# Designing a minibinder for a Paenibacillus PAS domain protein

The target is a PAS domain S-box-containing protein from Paenibacillus.

Target sequence: MAVRRETIGQVGMNLVWKQEWRPQGENIRASRTNGLPDSRLAAYMDYHPDAIVLLNREGIMLRVNRTFETMFGYTRAEVENKLAYECPVIPPSELPGVAERHARALNGEVVAGVETVRIAKDGRRIDVVVTVRPLVRGDDGVDIWISEFRDVTWQRH

Starting binder: SEQMRRHREEARRIKRDPNVEILFADGLYYPETDTYYLIVFYRLYTDGGSRIEVAFFEIHSKEDFEEIVRIVLGDGDDD

Computed backbone of the complex, before any changes:
């Protein structure tokens, strides 16, 4: 049977308009970090050498790690609980690819080894390898995905 | 424009296809380039099941953006 969502009607009348980046944004409550103790998750994430983002089905950034902050120059407070598409690290030219990978992840695919580009707050172009995979499964399938970004700019092509 | 003609055709195809269920959509506006993006996630039902697909619309005026939103997400008939 088809899964029905009510968000289409509400989203259609209240689409998010990004005229400028706002750290607080709308007060969207992210889902809790179910399945992992918060202290262990924080330690794993903050000492990981790659930038890490935890995402829900709609693409809300539930959590980012310290490496994300240093790599891209945005603080946790500026980006958490916002749509990944609203994050300025994604240049508009990469939006179609990000959207396609989002759909593949929702279909259950592990998206691994994708070379793409991000833009840091200071304007630096960062060549990254992106991997997206399931992290937390609930009763109705995957609830949380983990996205990892490895900086490969130093490889010089 | 040709791009808008293609956008309207795709938007109507998605809206009118009985095998398509629209799931959610994101709208973005980039003031620096005066560019709007509409990203529509939908489920396509097939004989063997279903899969999630995405339609991506790059649009260069507010009026045109509102037109595509109306076609895909609204109830009104689009000329």
């Amino acid at each position: 049977m088809a899964v029905r969502r009510e968000t289409i009607g509400q989203v259609g009348m209240n689409l998010v308009w990004k005229q400028e980046w706002r750290p607080q944004g709308e007060n969207i409550r992210a889902s809790r970090t179910n399945g992992l103790p918060d202290s262990r998750l924080a330690a794993y994430m903050d000492y990981h050498p790659d930038a890490i983002v935890l995402l829900n089905r709609e693409g809300i950034m539930l959590r980012v790690n310290r490496t994300f902050e240093t790599m891209f120059g945005y603080t946790r407070a500026e980006v958490e609980n916002k749509l990944a598409y609203e994050c300025p690290v994604i240049p508009p030219s990469e939006l179609p690819g990000v959207a396609e990978r989002h759909a593949r992840a929702l279909n259950g695919e592990v998206v691994a080894g994708v070379e793409t580009v991000r833009i840091a707050k200071d304007g630096r172009r960062i060549d990254v390898v992106v991997t997206v995979r399931p992290l937390v499964r609930g009763d109705d399938g995957v609830d949380i995905w983990i996205s990892e970004f490895r900086d490969v700019t130093w490889q010089r092509h | 424009s040709e791009q808008m003609r293609r956008h309207r055709e795709e938007a109507r195809r998605i809206k009118r296809d009985p095998n398509v269920e629209i799931l959610f959509a994101d709208g973005l506006y980039y003031p620096e380039t005066d560019t709007y993006y509409l990203i529509v996630f939908y489920r396509l039902y097939t004989d063997g099941g279903s899969r999630i697909e995405v339609a991506f619309f790059e649009i260069h005026s507010k009026e045109d953006f509102e037109e595509i939103v109306r076609i895909v997400l609204g109830d009104g008939d689009d000329d």

All structures and binding effects here are computed predictions, not laboratory measurements.

## The binder's first and third strands

How does the binder mutation F56A affect affinity for the target?

Result: Predicted affinity decreases, so the starting design remains the current lead. F56, on the third strand, rests against L95 and P96 in a target helix. With alanine, the binder cannot be placed reliably, perhaps because a methyl group is too short to cover this nonpolar patch.

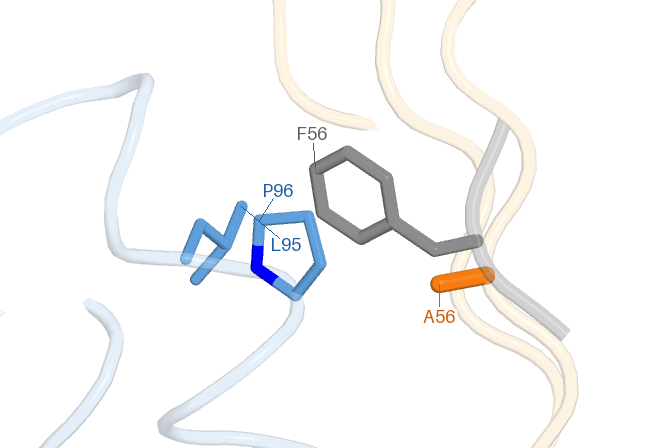
F56A beside target L95 and P96, with the old side chain gray, the new one orange and target residues blue. Only one of the repeated predictions is pictured each time, with dashes for its possible hydrogen bonds; the discussion ignores those that don't recur across predictions.

Can G27Y be regarded as beneficial?

Result: Yes, predicted binding improves greatly, and this variant becomes the current lead. G27, on the first strand, only grazes target W17, whereas tyrosine packs against target V16. The binder also repositions, and its F41 leaves target Y85, so the gain may owe as much to the new placement as to the ring.

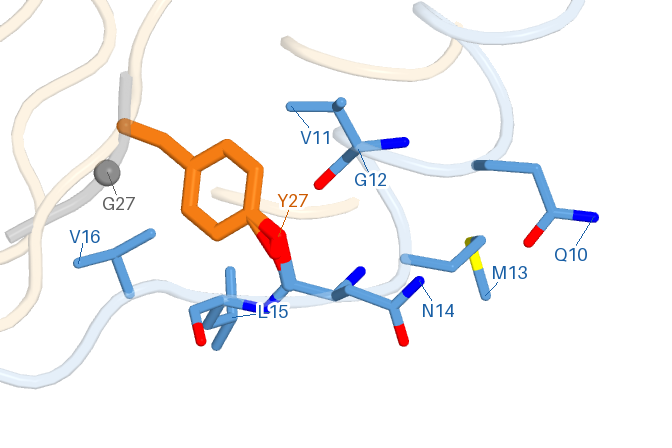
G27Y with target residues Q10 through V16.

Would E53K make the binder better?

Result: Probably, yes. Predicted binding improves, and the mutation is kept. Both glutamate and lysine at this third-strand position merely brush target A103, but binder R51 gains a salt bridge to target E109. Reversing a nearby negative charge may encourage that pairing indirectly.

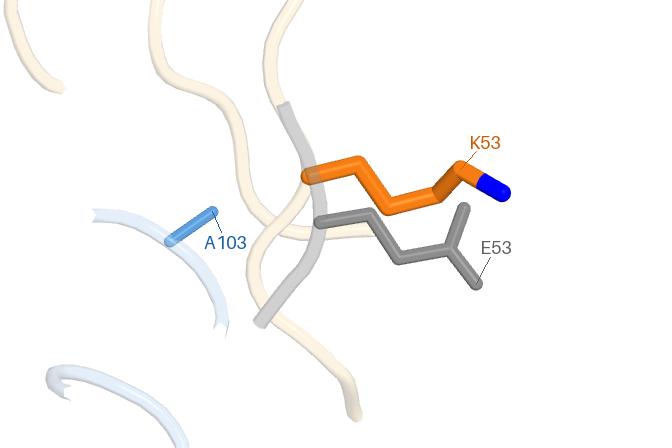
E53K near target A103.

Should the F57Y variant bind worse than the current lead?

Result: No, it is expected to bind about equally well and is not kept. Neither ring at this third-strand position has a lasting contact with the target, so the added hydroxyl apparently finds no partner there.

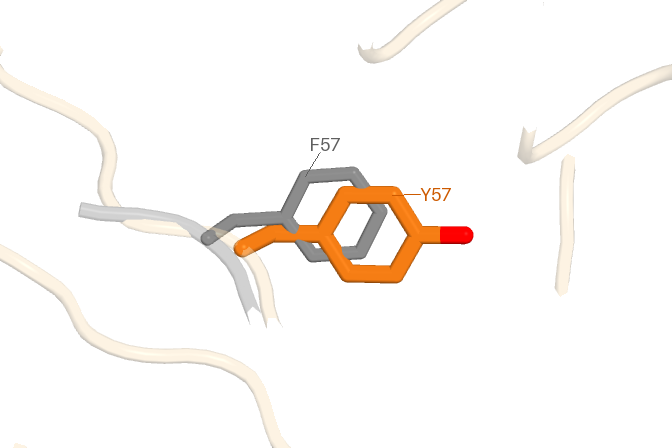
F57Y, with no target residue close enough to be drawn.

## Contacts with the target's loops and helices

Should the combination of D26P and G48S be avoided?

Result: No, it greatly boosts predicted binding, and both mutations enter the current lead. On the first strand, D26 forms a salt bridge with target R5, hydrogen-bonds to target T7 and touches target L83. Proline gives up the polar links and packs against target L83 and Y85, which suit its nonpolar ring. Loop position 48 stays clear of the target with either residue.

As the binder shifts, its F24, F41 and I52 gain contacts with target E58, A99 and A103, respectively, while its Y30, F41 and L73 leave target M1, L106 and I8. Neither mutation is tested alone, so the credit cannot be divided.

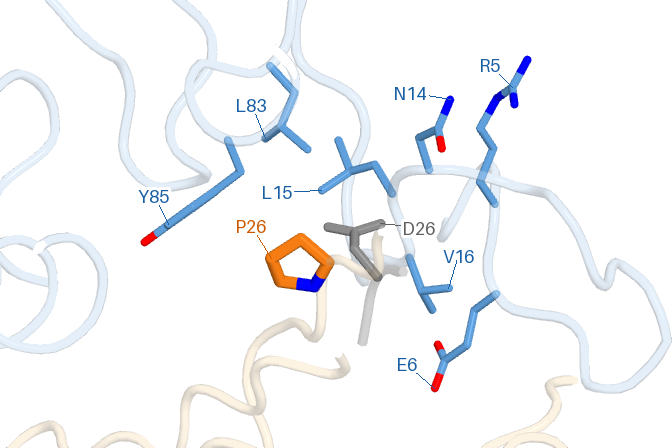
D26P with target R5, E6, N14 through V16, L83 and Y85.

What does F56M do to affinity?

Result: It has no discernible predicted effect and is not kept. Methionine preserves the packing against target L95 and P96, and binder Y30 also reaches L95. Together with the alanine variant, this suggests that the site needs nonpolar bulk, though not necessarily a ring.

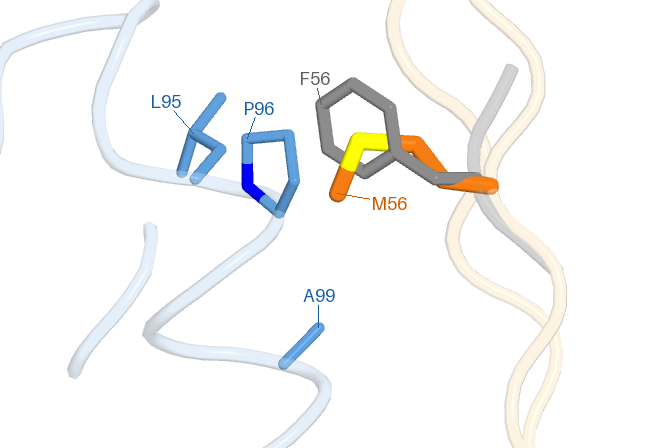
F56M beside target L95, P96 and A99.

Does I22Q count as beneficial?

Result: No, it is predicted to be inconsequential, and the current lead stands. I22, on the first strand, packs against target K18 and shares a backbone hydrogen bond with it. Glutamine loses the bond as the binder shifts but retains the packing, which may be enough here.

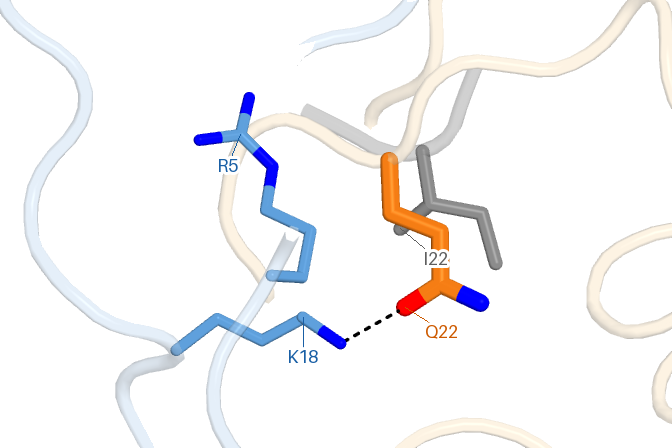
I22Q near target R5 and K18.

Would F24I improve the binder?

Result: Probably not; predicted binding is worse, so F24 stays. This first-strand ring spans target W17, R57, E58, H102 and L106, while isoleucine reaches only W17 and E58. The binder moves, its P26 leaving target Y85 and its F65 meeting target I8. A smaller, branched side chain seems less able to fill this broad site.

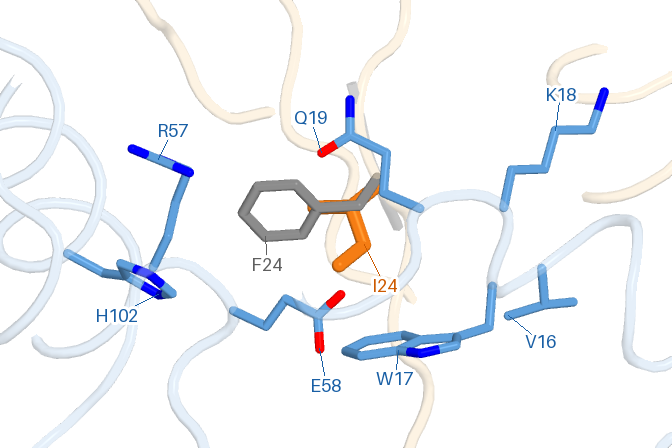
F24I among target V16 through Q19, R57, E58 and H102.

Should a variant with V54L and F56Y bind worse than the current lead?

Result: Yes, it is predicted to bind worse, and both mutations are dropped. On the third strand, V54 touches target A99, E100 and A103, but leucine retains only A99. Y56 still covers target L95 and P96.

The binder shifts, so that its F24 loses target W17 and L106, and its I52 loses target A103. New contacts from binder I39 to target A99, and from binder R43 to the backbone of target D140, apparently do not compensate. Either mutation could be responsible.

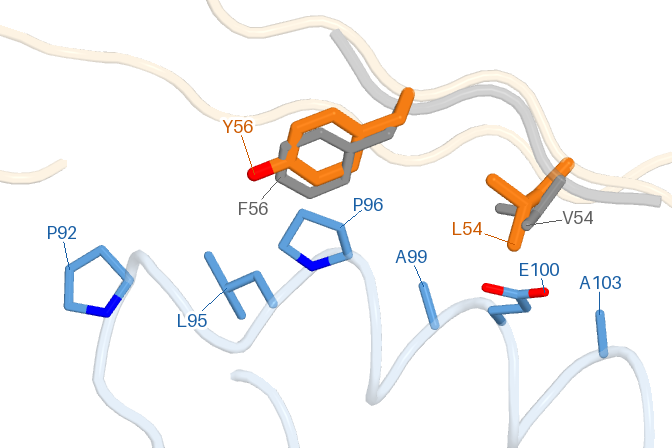
V54L and F56Y with target P92, L95, P96, A99, E100 and A103.

## Around target V16 and A103

Is Y27R a mutation to avoid?

Result: Not necessarily; it is predicted to be neutral, and Y27 stays. In the current lead, Y27 packs against target G12, N14 and V16 and hydrogen-bonds to the backbones of G12 and N14. Arginine holds no lasting contact, and binder F24 and L73 slip off target W17 and V16. The contacts do not explain why these losses cost so little.

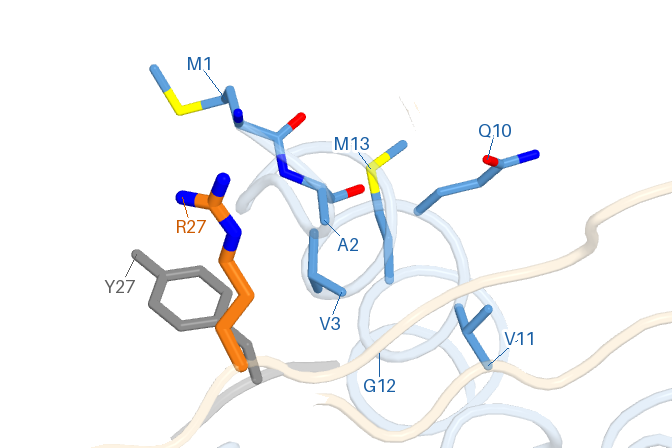
Y27R with target M1 through V3 and Q10 through M13.

How do L23W and I52H together affect affinity?

Result: Predicted affinity is about the same, and neither is kept. On the first strand, L23 only skims target K18, whereas tryptophan packs against target R57 and L106. On the third, histidine trades isoleucine's packing on target A103 for N107, retaining the L106 contact and the backbone hydrogen bond to N107. Binder F24 loses target W17, H102 and L106 as the binder moves, a loss that the tryptophan may offset.

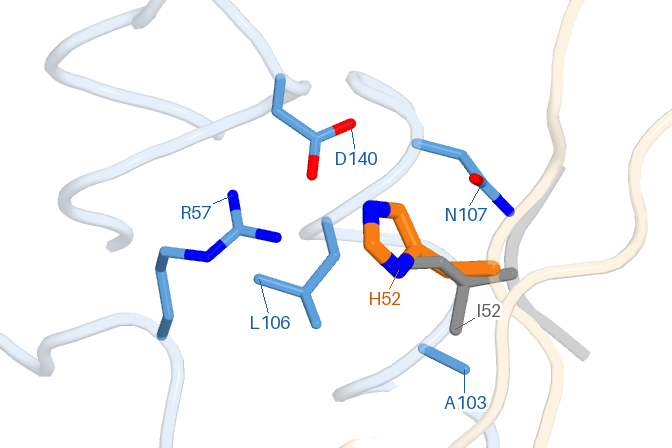
I52H with target R57, A103, L106, N107 and D140.

Can V54R be considered beneficial?

Result: No, it is predicted to be detrimental, so valine stays. Arginine keeps the contacts with target A99, E100 and A103 and adds a salt bridge to E100. Binder I39 gains target A99, while binder I52 loses target A103. The salt bridge may not repay the cost of setting a flexible, charged side chain against two alanines.

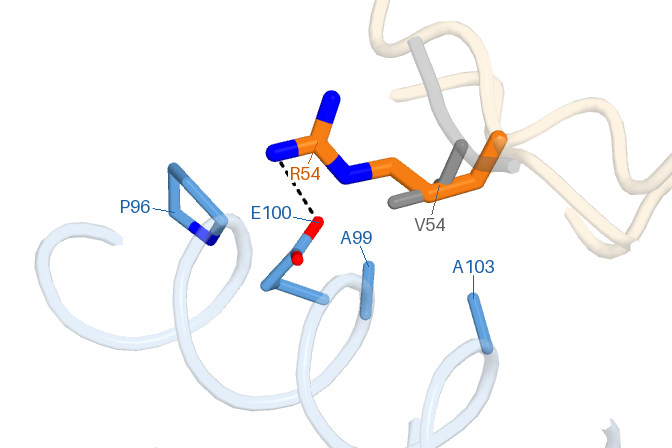
V54R beside target P96, A99, E100 and A103.

Would I52T make a better binder?

Result: Probably not; predicted binding looks unchanged, and the current lead stands. Threonine, branched like isoleucine, preserves the packing against target A103 and L106 and the backbone hydrogen bond to target N107, which may explain the tolerance. A shift takes binder F24 off target W17.

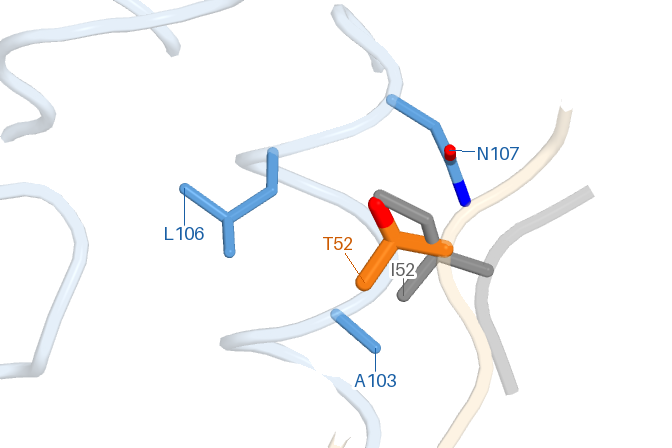
I52T beside target A103, L106 and N107.

## Across the binder's sheet and second helix

Should the I39D variant bind worse than the current lead?

Result: Yes, it is predicted to bind far worse and is discarded. I39, on the second strand, packs against target Y85. With aspartate, no reliable arrangement of the complex emerges. Burying a negative charge beside this aromatic ring is probably costly, and aspartate may also destabilize the strand.

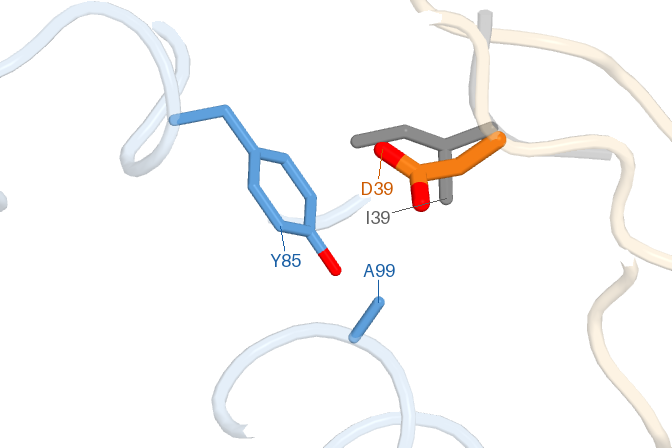
I39D, laid onto the earlier design's pose, with target Y85 and A99.

Should R70E be avoided?

Result: Not necessarily; its predicted effect is neutral, and it is not kept. Neither residue at this second-helix position maintains contact with the target, which may be why the charge matters little. The binder does shift, its F24 and L73 leaving target W17 and V16.

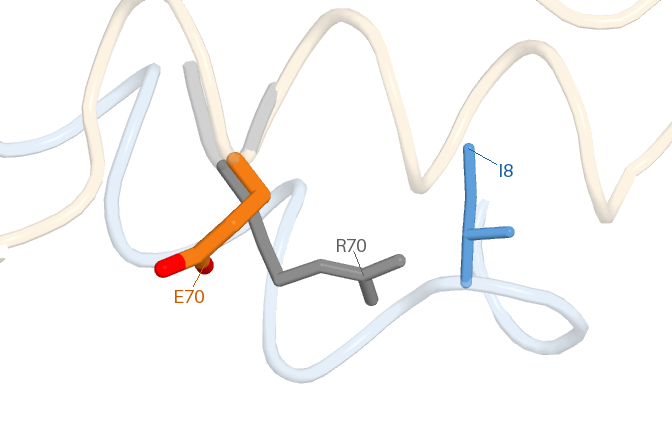
R70E near target I8.

What is the combined effect of Y27G and V54W on affinity?

Result: None is discernible in the prediction, so the current lead stands. Glycine gives up the tyrosine's contacts with target G12, N14 and V16, and binder L73 also leaves V16 as the binder moves. W54 keeps target A99 and E100, exchanges A103 for P96 and adds a hydrogen bond to E100. The mutations may cancel out, or each may matter little.

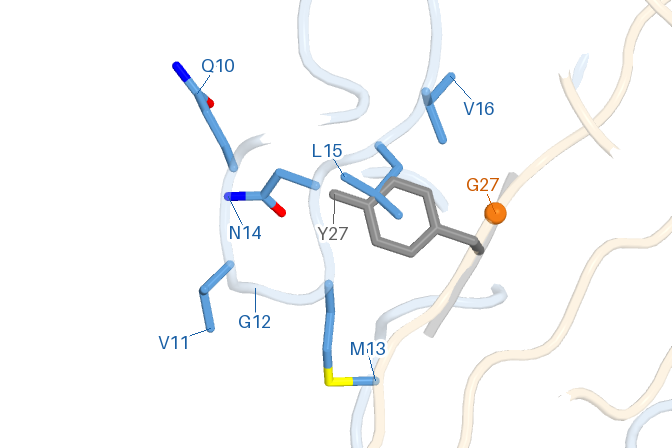
Y27G with target residues Q10 through V16.

## What the target wants from a binder

The best design carries D26P, G27Y, G48S and E53K. It is predicted to bind far better than the starting design, with a confidently modelled interface.

Final binder: SEQMRRHREEARRIKRDPNVEILFAPYLYYPETDTYYLIVFYRLYTDSGSRIKVAFFEIHSKEDFEEIVRIVLGDGDDD

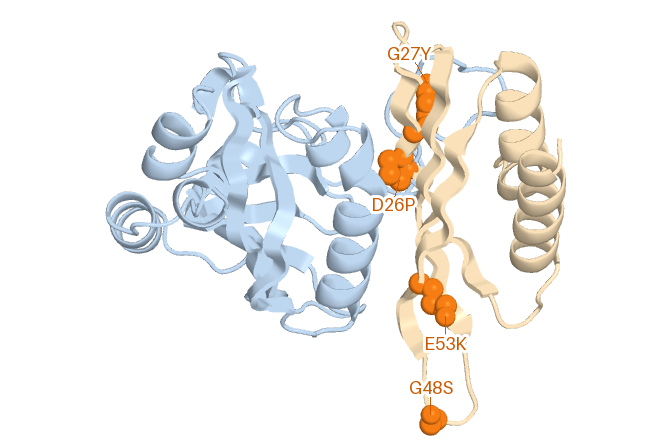
The final complex, with the target pale blue, the binder pale orange and side chains that differ from the start as orange spheres.

The predictions favor a largely nonpolar sheet laid against the target's helices. Binder I39 covers target Y85, while binder position 56 needs nonpolar bulk, phenylalanine or methionine, over target L95 and P96. Binder F24 supplies a broad ring between target W17 and H102. Binder L28, Y30, Y37 and F41 extend this surface, although none is varied. Valine suits binder position 54, with tryptophan tolerated alongside Y27G, and position 52 accepts isoleucine or threonine.

Along the first strand, the predictions favor P26, tested only with S48, against target L83 and Y85. Y27 brings a large predicted gain when introduced but is replaceable in the later design. K53 is favored too, possibly by helping binder R51 pair with target E109.

The binder mutations to avoid, by these predictions, are I39D above all, then F56A, F24I, V54R and the pairing of V54L with F56Y.